# Minibinder mutations at the interface with an archaeal cupin

The target was a cupin type-2 domain-containing protein from Archaea.

Target sequence: MVKIVSKSVEETPAAGGNKLRLLAHPAKTGNIYCQASLLRILPKHEFPSHFHPDSEDVIYILKGKATFTVGEEEFDVEQGDVIVISEGIVHSAINYSDEDVEMLVFQAPLPRFEFIK

Starting binder sequence: GLTQGEKEGYVARLLALYEETGGSFEAIAAFLEEEFNLDELQQVYRVHQDAQQAFYDKVKAKGKRPNEEEKKMLLAFIETNQTMIYVISKMMQ

The predicted pose of the binder on its target:
């Protein structure tokens, strides 16, 4: 059993000029099925369109508001919302606001990324 | 374009670079930006993803937690993968 203090994990650059804390994955926590990350989408930033061929995302919005595009659907999300994105579905998120958006991203199994122009 | 052999060679080179730099995000990102254009980097990334997935599948097939050597290899793949994702996204802007 392993506890991670999320704020002790250094942020690294993420797609779209955003920030990521990679919290739980096989190399850090010894788990074998999933990955958990804390994604911070900065004001006026986008996480660009991509898909995961063989994994799904379950995302909990911790703070702020964002606009998601998932497949052909576009919708706003806010704190407390959960988004589920099936394998192979193209998605992106935009933070139009002046505040950070923070989200907890669960991915199972470990994700592959394919970016779309 | 890159041949399959060249792409596989770069995967091995990136693993070596990770070890040499102590996993430095900045050093790996700089190498990627100087070595590749976008099309080449996406090709190498896909083969790198395949190598990561193959290693991860081996670990998962054991049905138990990774040992210390396996964690070390997975970390090299996972952190290099994150750096490649960043650089690809930057090149696409």
């Amino acid at each position: 059993m392993v506890k991670i203090v999320s704020k002790s994990v250094e942020e690294t650059p993420a797609a779209g000029g955003n920030k990521l804390r990679l919290l739980a994955h096989p190399a850090k926590t010894g788990n074998i099925y999933c990955q958990a990350s804390l994604l911070r989408i900065l004001p006026k930033h986008e996480f660009p369109s991509h898909f995961h061929p063989d994994s799904e995302d379950v995302i909990y919005i911790l703070k702020g508001k964002a606009t998601f595009t998932v497949g052909e659907e576009e919708f706003d999300v806010e704190q407390g919302d959960v988004i589920v994105i099936s394998e192979g579905i193209v998605h992106s998120a935009i933070n139009y606001s002046d505040e950070d958006v923070e989200m907890l991203v669960f991915q199972a199994p470990l994700p592959r990324f394919e970016f779309i122009k | 374009g890159l041949t399959q052999g060249e792409k596989e060679g770069y995967v091995a080179r990136l693993l070596a670079l990770y070890e040499e730099t102590g996993g430095s995000f900045e050093a790996i990102a700089a190498f990627l930006e100087e070595e590749f254009n976008l099309d080449e980097l996406q090709q190498v990334y896909r083969v790198h993803q395949d190598a990561q997935q193959a290693f991860y599948d081996k670990v998962k097939a054991k049905g138990k937690r990774p040992n210390e050597e396996e964690k070390k290899m997975l970390l090299a793949f996972i952190e290099t993968n994150q750096t490649m994702i960043y650089v690809i996204s930057k090149m696409m802007q």

All structures and binding effects described here were predicted by computation, and none was measured experimentally.

## Binder helix 4 and the preceding loop

The first design carried valine in place of Ile85, in helix 4, and was predicted to bind as tightly as the parent sequence. Both side chains lay against target Phe113 and Phe115, so the smaller branched residue apparently sufficed. Elsewhere, binder Tyr45 and Arg65 lost their packing against target Phe113 and Gly30, respectively. Ile85 was retained.

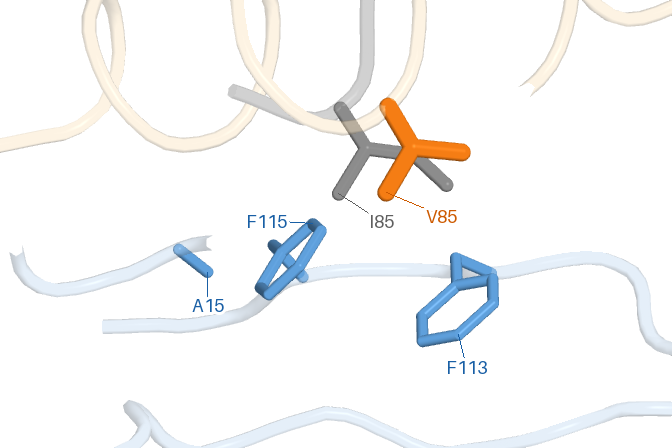
Valine in place of Ile85 near target Ala15, Phe113 and Phe115, with the old side chain gray, the new one orange and target residues blue. Each close-up shows one of several predicted models, with close polar atoms joined by dashes; a bond that most other predictions lack is treated as absent in the text.

Glutamate in place of the loop residue Pro66 was, in a word, neutral for predicted binding. Proline had rested on target Pro26 and Gly30, whereas glutamate only grazed target Ala27. The binder shifted, drawing its Tyr56 away from target Ile32 and Leu110 and bringing its Ile78 against target Ala27, which may have compensated. The mutation was not kept.

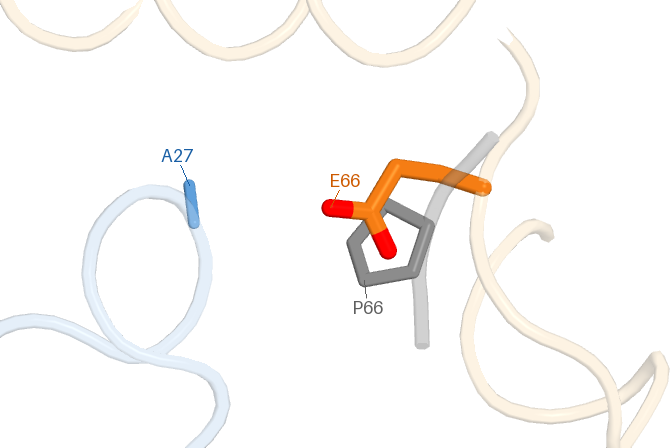
Glutamate in place of Pro66 near target Ala27, with the old binder superimposed on the new pose.

In silico, lysine in place of Gly63, in the same loop, left affinity essentially unaltered. Glycine had only brushed target Ile32, and lysine reached Ile32 and Tyr33 just as lightly, suggesting a peripheral position. Gly63 stayed.

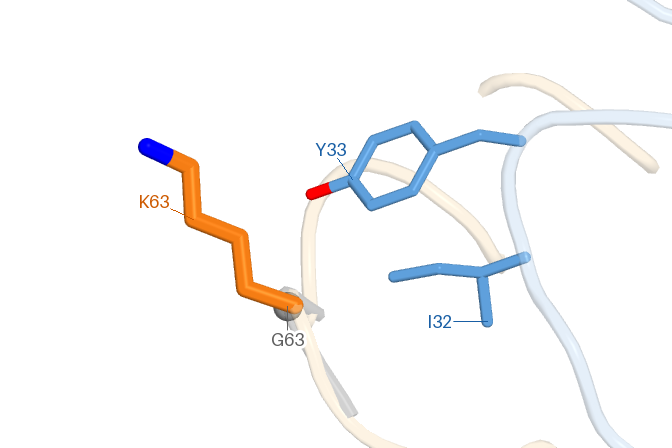
Lysine in place of Gly63 near target Ile32 and Tyr33.

## Binder helix 3 and the end of helix 4

With arginine in place of Lys60, in helix 3, the modelled hold on the target was neither tighter nor looser. Each long, positively charged side chain lay against target Tyr33, consistent with a conservative exchange. The parent sequence was unchanged.

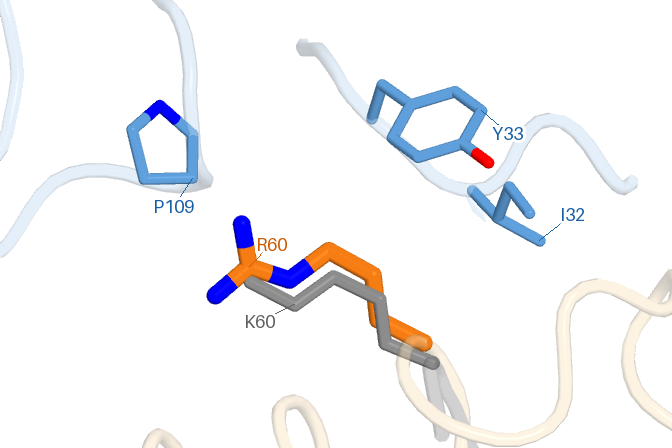
Arginine in place of Lys60 near target Ile32, Tyr33 and Pro109.

For predicted binding, phenylalanine in place of Tyr56, also in helix 3, was highly beneficial. The ring still met target Pro26, Ile32 and Leu110, but the hydrogen bond to the Ile32 backbone disappeared with the hydroxyl. Binder Arg65 and Pro66 also lost packing against target Gly30 and Pro26, respectively. Lost contacts did not explain a gain, but this nonpolar patch may have suited a ring with no polar group to bury. This design became the parent sequence.

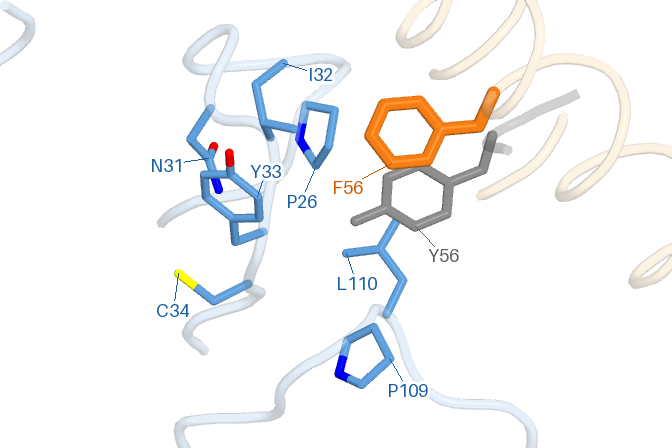
Phenylalanine in place of Tyr56 among target residues including Pro26, Ile32 and Leu110.

Computed binding was largely unaffected by leucine in place of Met92, near the end of helix 4. Methionine had spanned target Phe115, Ile116 and Lys117, and leucine kept Phe115 and Lys117, which seemed to be enough. Binder Arg65 also lost its hydrogen bond to the target Gly30 backbone. Met92 was retained.

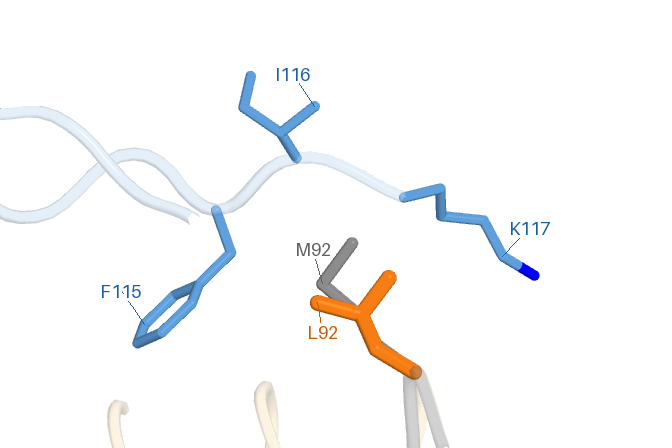
Leucine in place of Met92 near target Phe115, Ile116 and Lys117.

The next design, with glutamine in place of Met92, was predicted to bind more loosely than the parent sequence. Glutamine made only glancing contact with target Phe115 and Lys117. Binder Ile88 also left Phe115, and binder Ser89 lost its hydrogen bond to the target Gly16 backbone. Since leucine had been tolerated, the polar amide was the likely liability. The mutation was discarded.

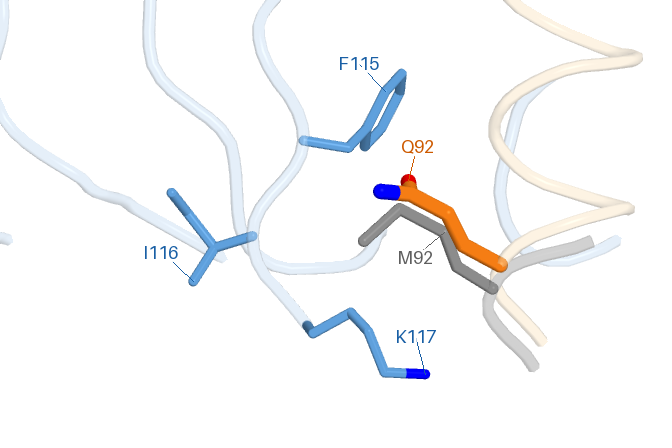
Glutamine in place of Met92 near target Phe115, Ile116 and Lys117.

The computed verdict on tryptophan in place of Gln53, in helix 3, was unfavorable. Glutamine had merely skimmed target Arg112, while the indole pressed against Pro109, Leu110 and Arg112. The added contact did not account for the decline, although the bulky ring may have been awkward to accommodate. Gln53 stayed.

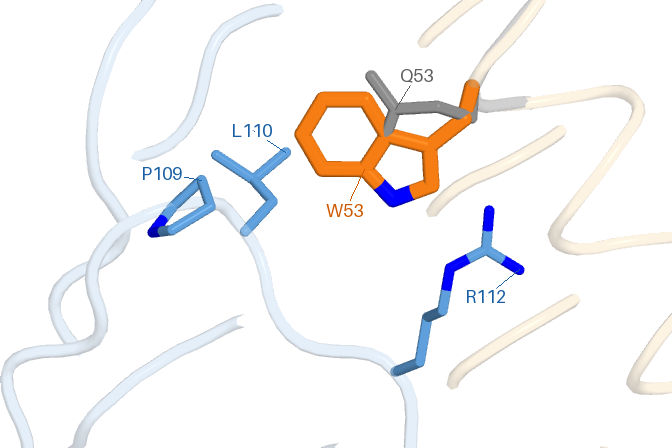
Tryptophan in place of Gln53 near target Pro109, Leu110 and Arg112.

Isoleucine in place of Gln49, one helical turn earlier, was not expected to alter affinity. Light contact with target Pro111, Arg112 and Phe113 gave way to firmer packing against Arg112. Binder Phe25 and Tyr86 gained contact with target Thr12 and Ala14, respectively, while binder Tyr45, Leu74 and Ile88 lost it with target Phe113, Pro26 and Phe115. These changes may have cancelled, and the mutation was not adopted.

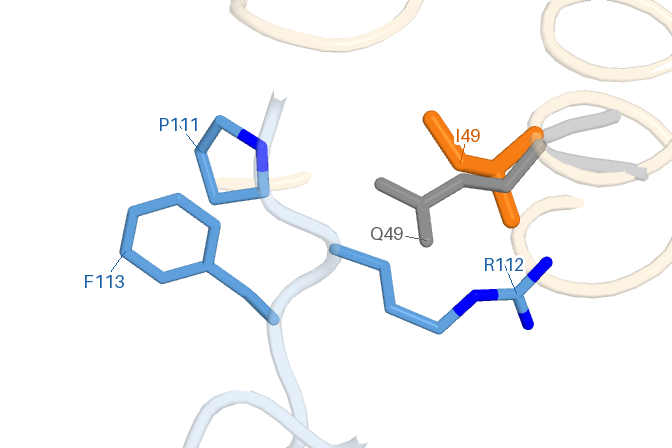
Isoleucine in place of Gln49 near target Pro111, Arg112 and Phe113.

Alanine in place of Lys60 made the predicted hold on the target much looser. In this parent sequence lysine only brushed target Ile32, and alanine made no persistent contact, a difference too small to explain the effect. Given the earlier tolerance of arginine, length or positive charge may have mattered here. Lys60 was kept.

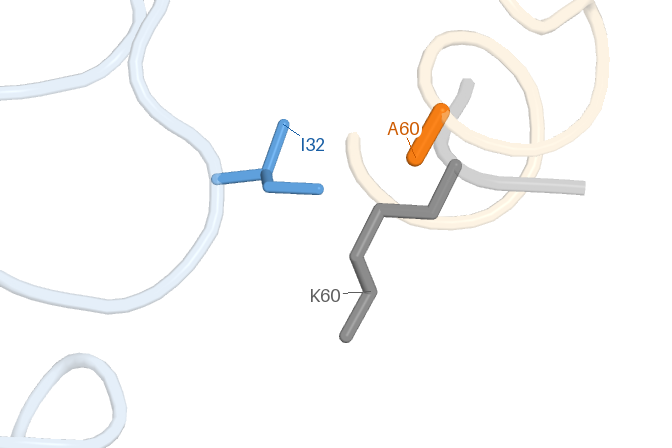
Alanine in place of Lys60 near target Ile32.

## Along binder helix 4

Glycine in place of Ser89 was strongly detrimental to modelled binding. Serine had sat against target Ala15 and hydrogen-bonded to the Gly16 backbone, and glycine did neither. A hydrogen bond gained between binder Gln49 and the target Phe113 backbone did not make up the difference. The loss of this small polar anchor, perhaps compounded by glycine's tendency to weaken helices, was the probable cause. Ser89 was retained.

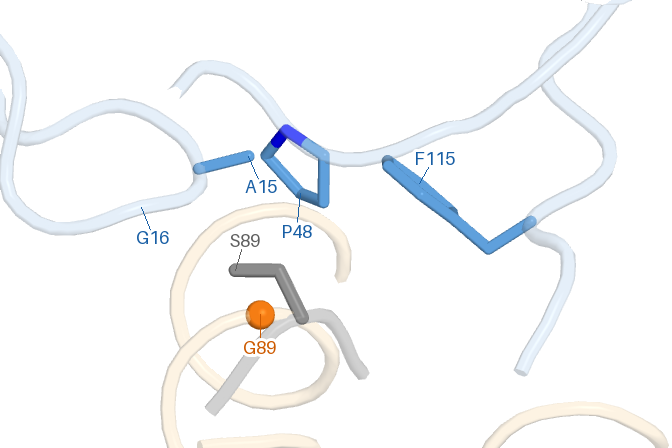
Glycine in place of Ser89 near target Ala15, Gly16, Pro48 and Phe115.

Predicted binding suffered greatly with phenylalanine in place of Leu74. Both residues contacted target Pro26 and Ala27, but binder Phe56 lost its contact with target Leu110. The larger, rigid ring may have crowded the site and disturbed the seating of Phe56. The mutation was rejected.

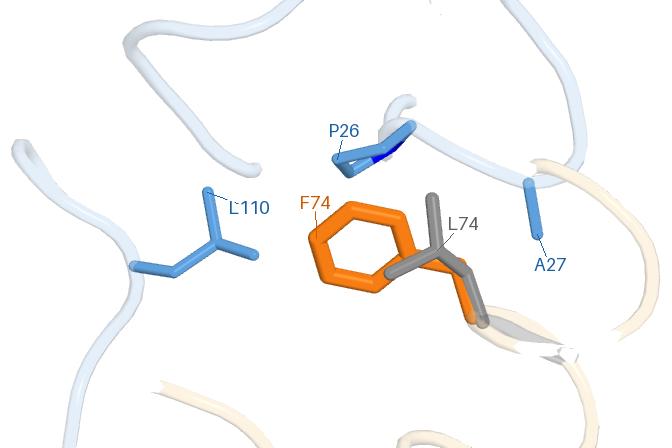
Phenylalanine in place of Leu74 near target Pro26, Ala27 and Leu110.

The design with tyrosine in place of Ile78 was computed to be a tighter binder than the parent sequence. Tyrosine lay against target Leu22 and His25, just as isoleucine had. An aromatic ring can fit well beside leucine and histidine, but the unchanged partners left the reason for the gain unclear. This design, carrying Phe56 and Tyr78, became the parent sequence.

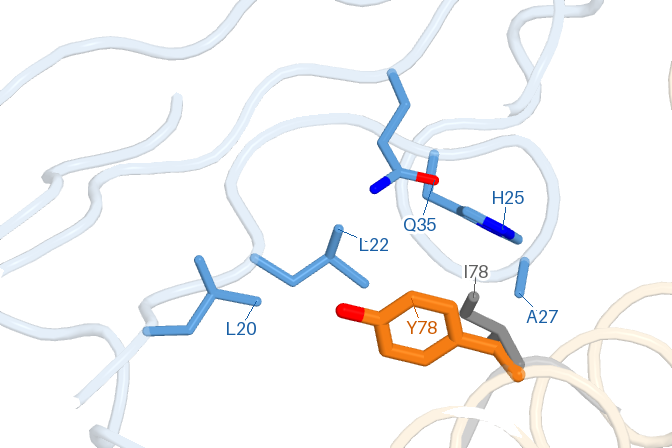
Tyrosine in place of Ile78 among target residues including Leu22 and His25.

Leucine in place of Gln93, the last residue beyond the helix, was best summed up as neutral in the predictions. It settled against target Gly16, which glutamine had only grazed, but contact made by a presumably mobile chain end seemed to add little. Gln93 stayed.

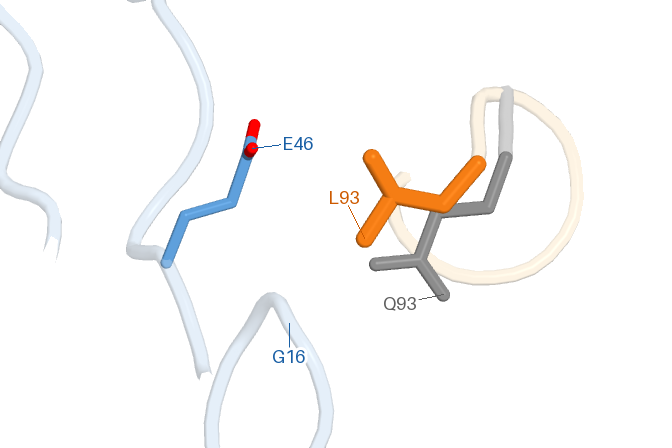
Leucine in place of Gln93 near target Gly16 and Glu46.

## The nonpolar faces of binder helices 3 and 4

In silico, tyrosine in place of Phe56, a return to the starting residue, lowered affinity. The hydrogen bond to the target Ile32 backbone reappeared and contact with Leu110 persisted, but the ring no longer packed against Pro26 or Ile32. Binder Lys60 and Pro66 regained target Tyr33 and Pro26, respectively, while binder Met92 lost target Ile116. The result supported the inference that the hydroxyl cost more than its hydrogen bond returned. Phe56 was kept.

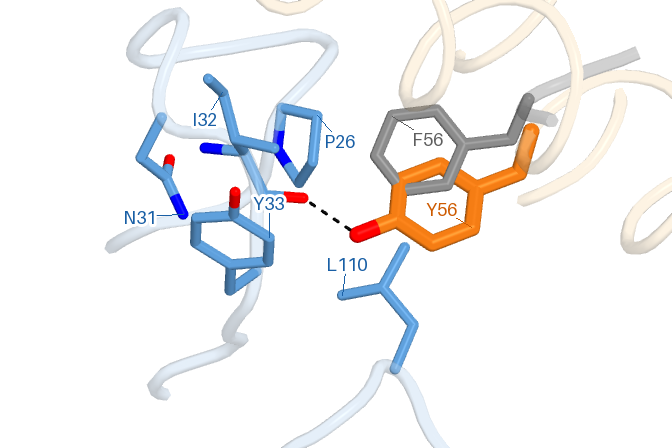
Tyrosine in place of Phe56 among target residues including Pro26, Ile32 and Leu110.

With valine in place of Tyr78, the predicted hold was about as firm as before. Valine also met target Leu22 and His25, so an aromatic ring was apparently not required. The contacts did not reveal why valine matched tyrosine when isoleucine had fallen short. Tyr78 remained in the parent sequence.

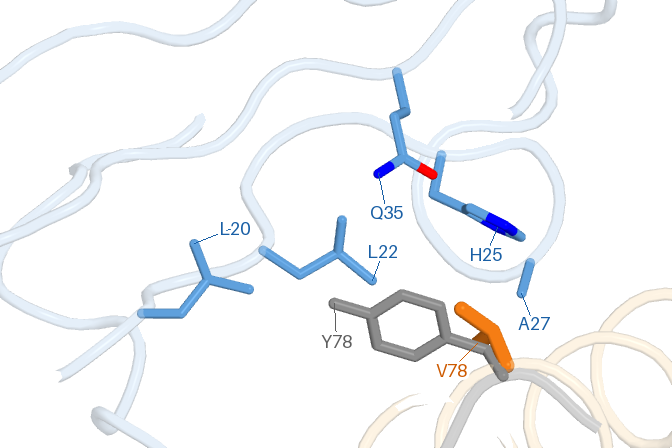
Valine in place of Tyr78 among target residues including Leu22 and His25.

Phenylalanine in place of Tyr45, in helix 3, was beneficial for computed binding. The ring stayed against target Phe113 but gave up its hydrogen bond to that residue's backbone, and binder Ile85 gained contact with target Ala15. As at position 56, a purely nonpolar ring may have settled more comfortably against a hydrophobic partner. The mutation was carried into the parent sequence.

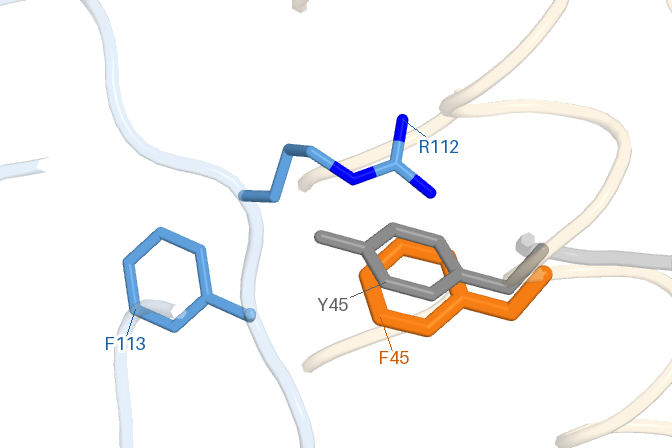
Phenylalanine in place of Tyr45 near target Arg112 and Phe113.

Predicted binding was essentially unaffected by leucine in place of Ile88, in helix 4. Isoleucine had leaned on target Phe115, whereas leucine made no lasting contact, suggesting that this interaction contributed little. Ile88 was retained.

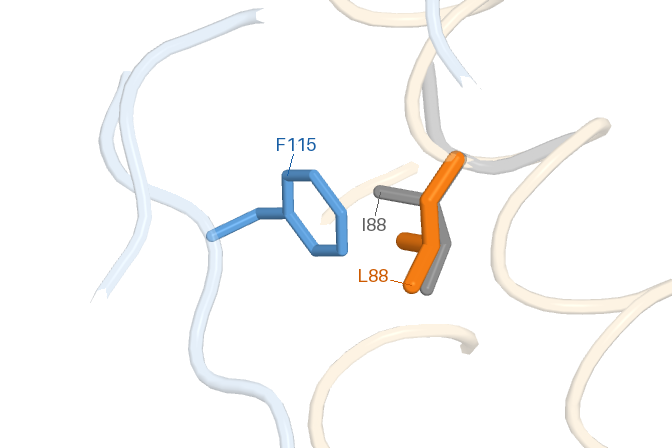
Leucine in place of Ile88 near target Phe115.

## The interface as a whole

The best design combined phenylalanine in place of Tyr45, phenylalanine in place of Tyr56 and tyrosine in place of Ile78. It was predicted to bind far better than the starting design, and its interface was modelled with confidence.

Final binder sequence: GLTQGEKEGYVARLLALYEETGGSFEAIAAFLEEEFNLDELQQVFRVHQDAQQAFFDKVKAKGKRPNEEEKKMLLAFYETNQTMIYVISKMMQ

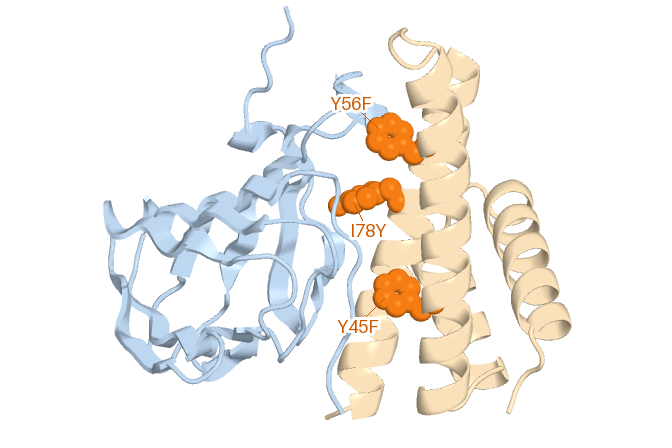
The final complex, with the target pale blue, the binder pale orange and the side chains that differ from the start shown as orange spheres.

The predictions favored nonpolar binder side chains on two target surfaces. At target Pro26, Ala27, Ile32 and Leu110, they favored phenylalanine at binder position 56 with leucine at 74. At target Phe113 through Lys117, they favored phenylalanine at 45, isoleucine or valine at 85, and methionine or leucine at 92. Between these surfaces, tyrosine or valine at binder position 78 suited target Leu22 and His25.

Among polar binder residues, the predictions favored serine at 89, bonded to the target Gly16 backbone, and a long basic side chain at 60. Binder Arg46 and Asp50 formed salt bridges with target Glu114 and Arg112, respectively, although neither was varied. Binder positions 49, 63, 66, 88 and 93 each tolerated the substitution tried.

The predictions disfavored tyrosine at binder positions 45 and 56 despite its hydrogen bonds, bulky rings at 53 and 74, glutamine at 92, and trimming Lys60 to alanine or Ser89 to glycine.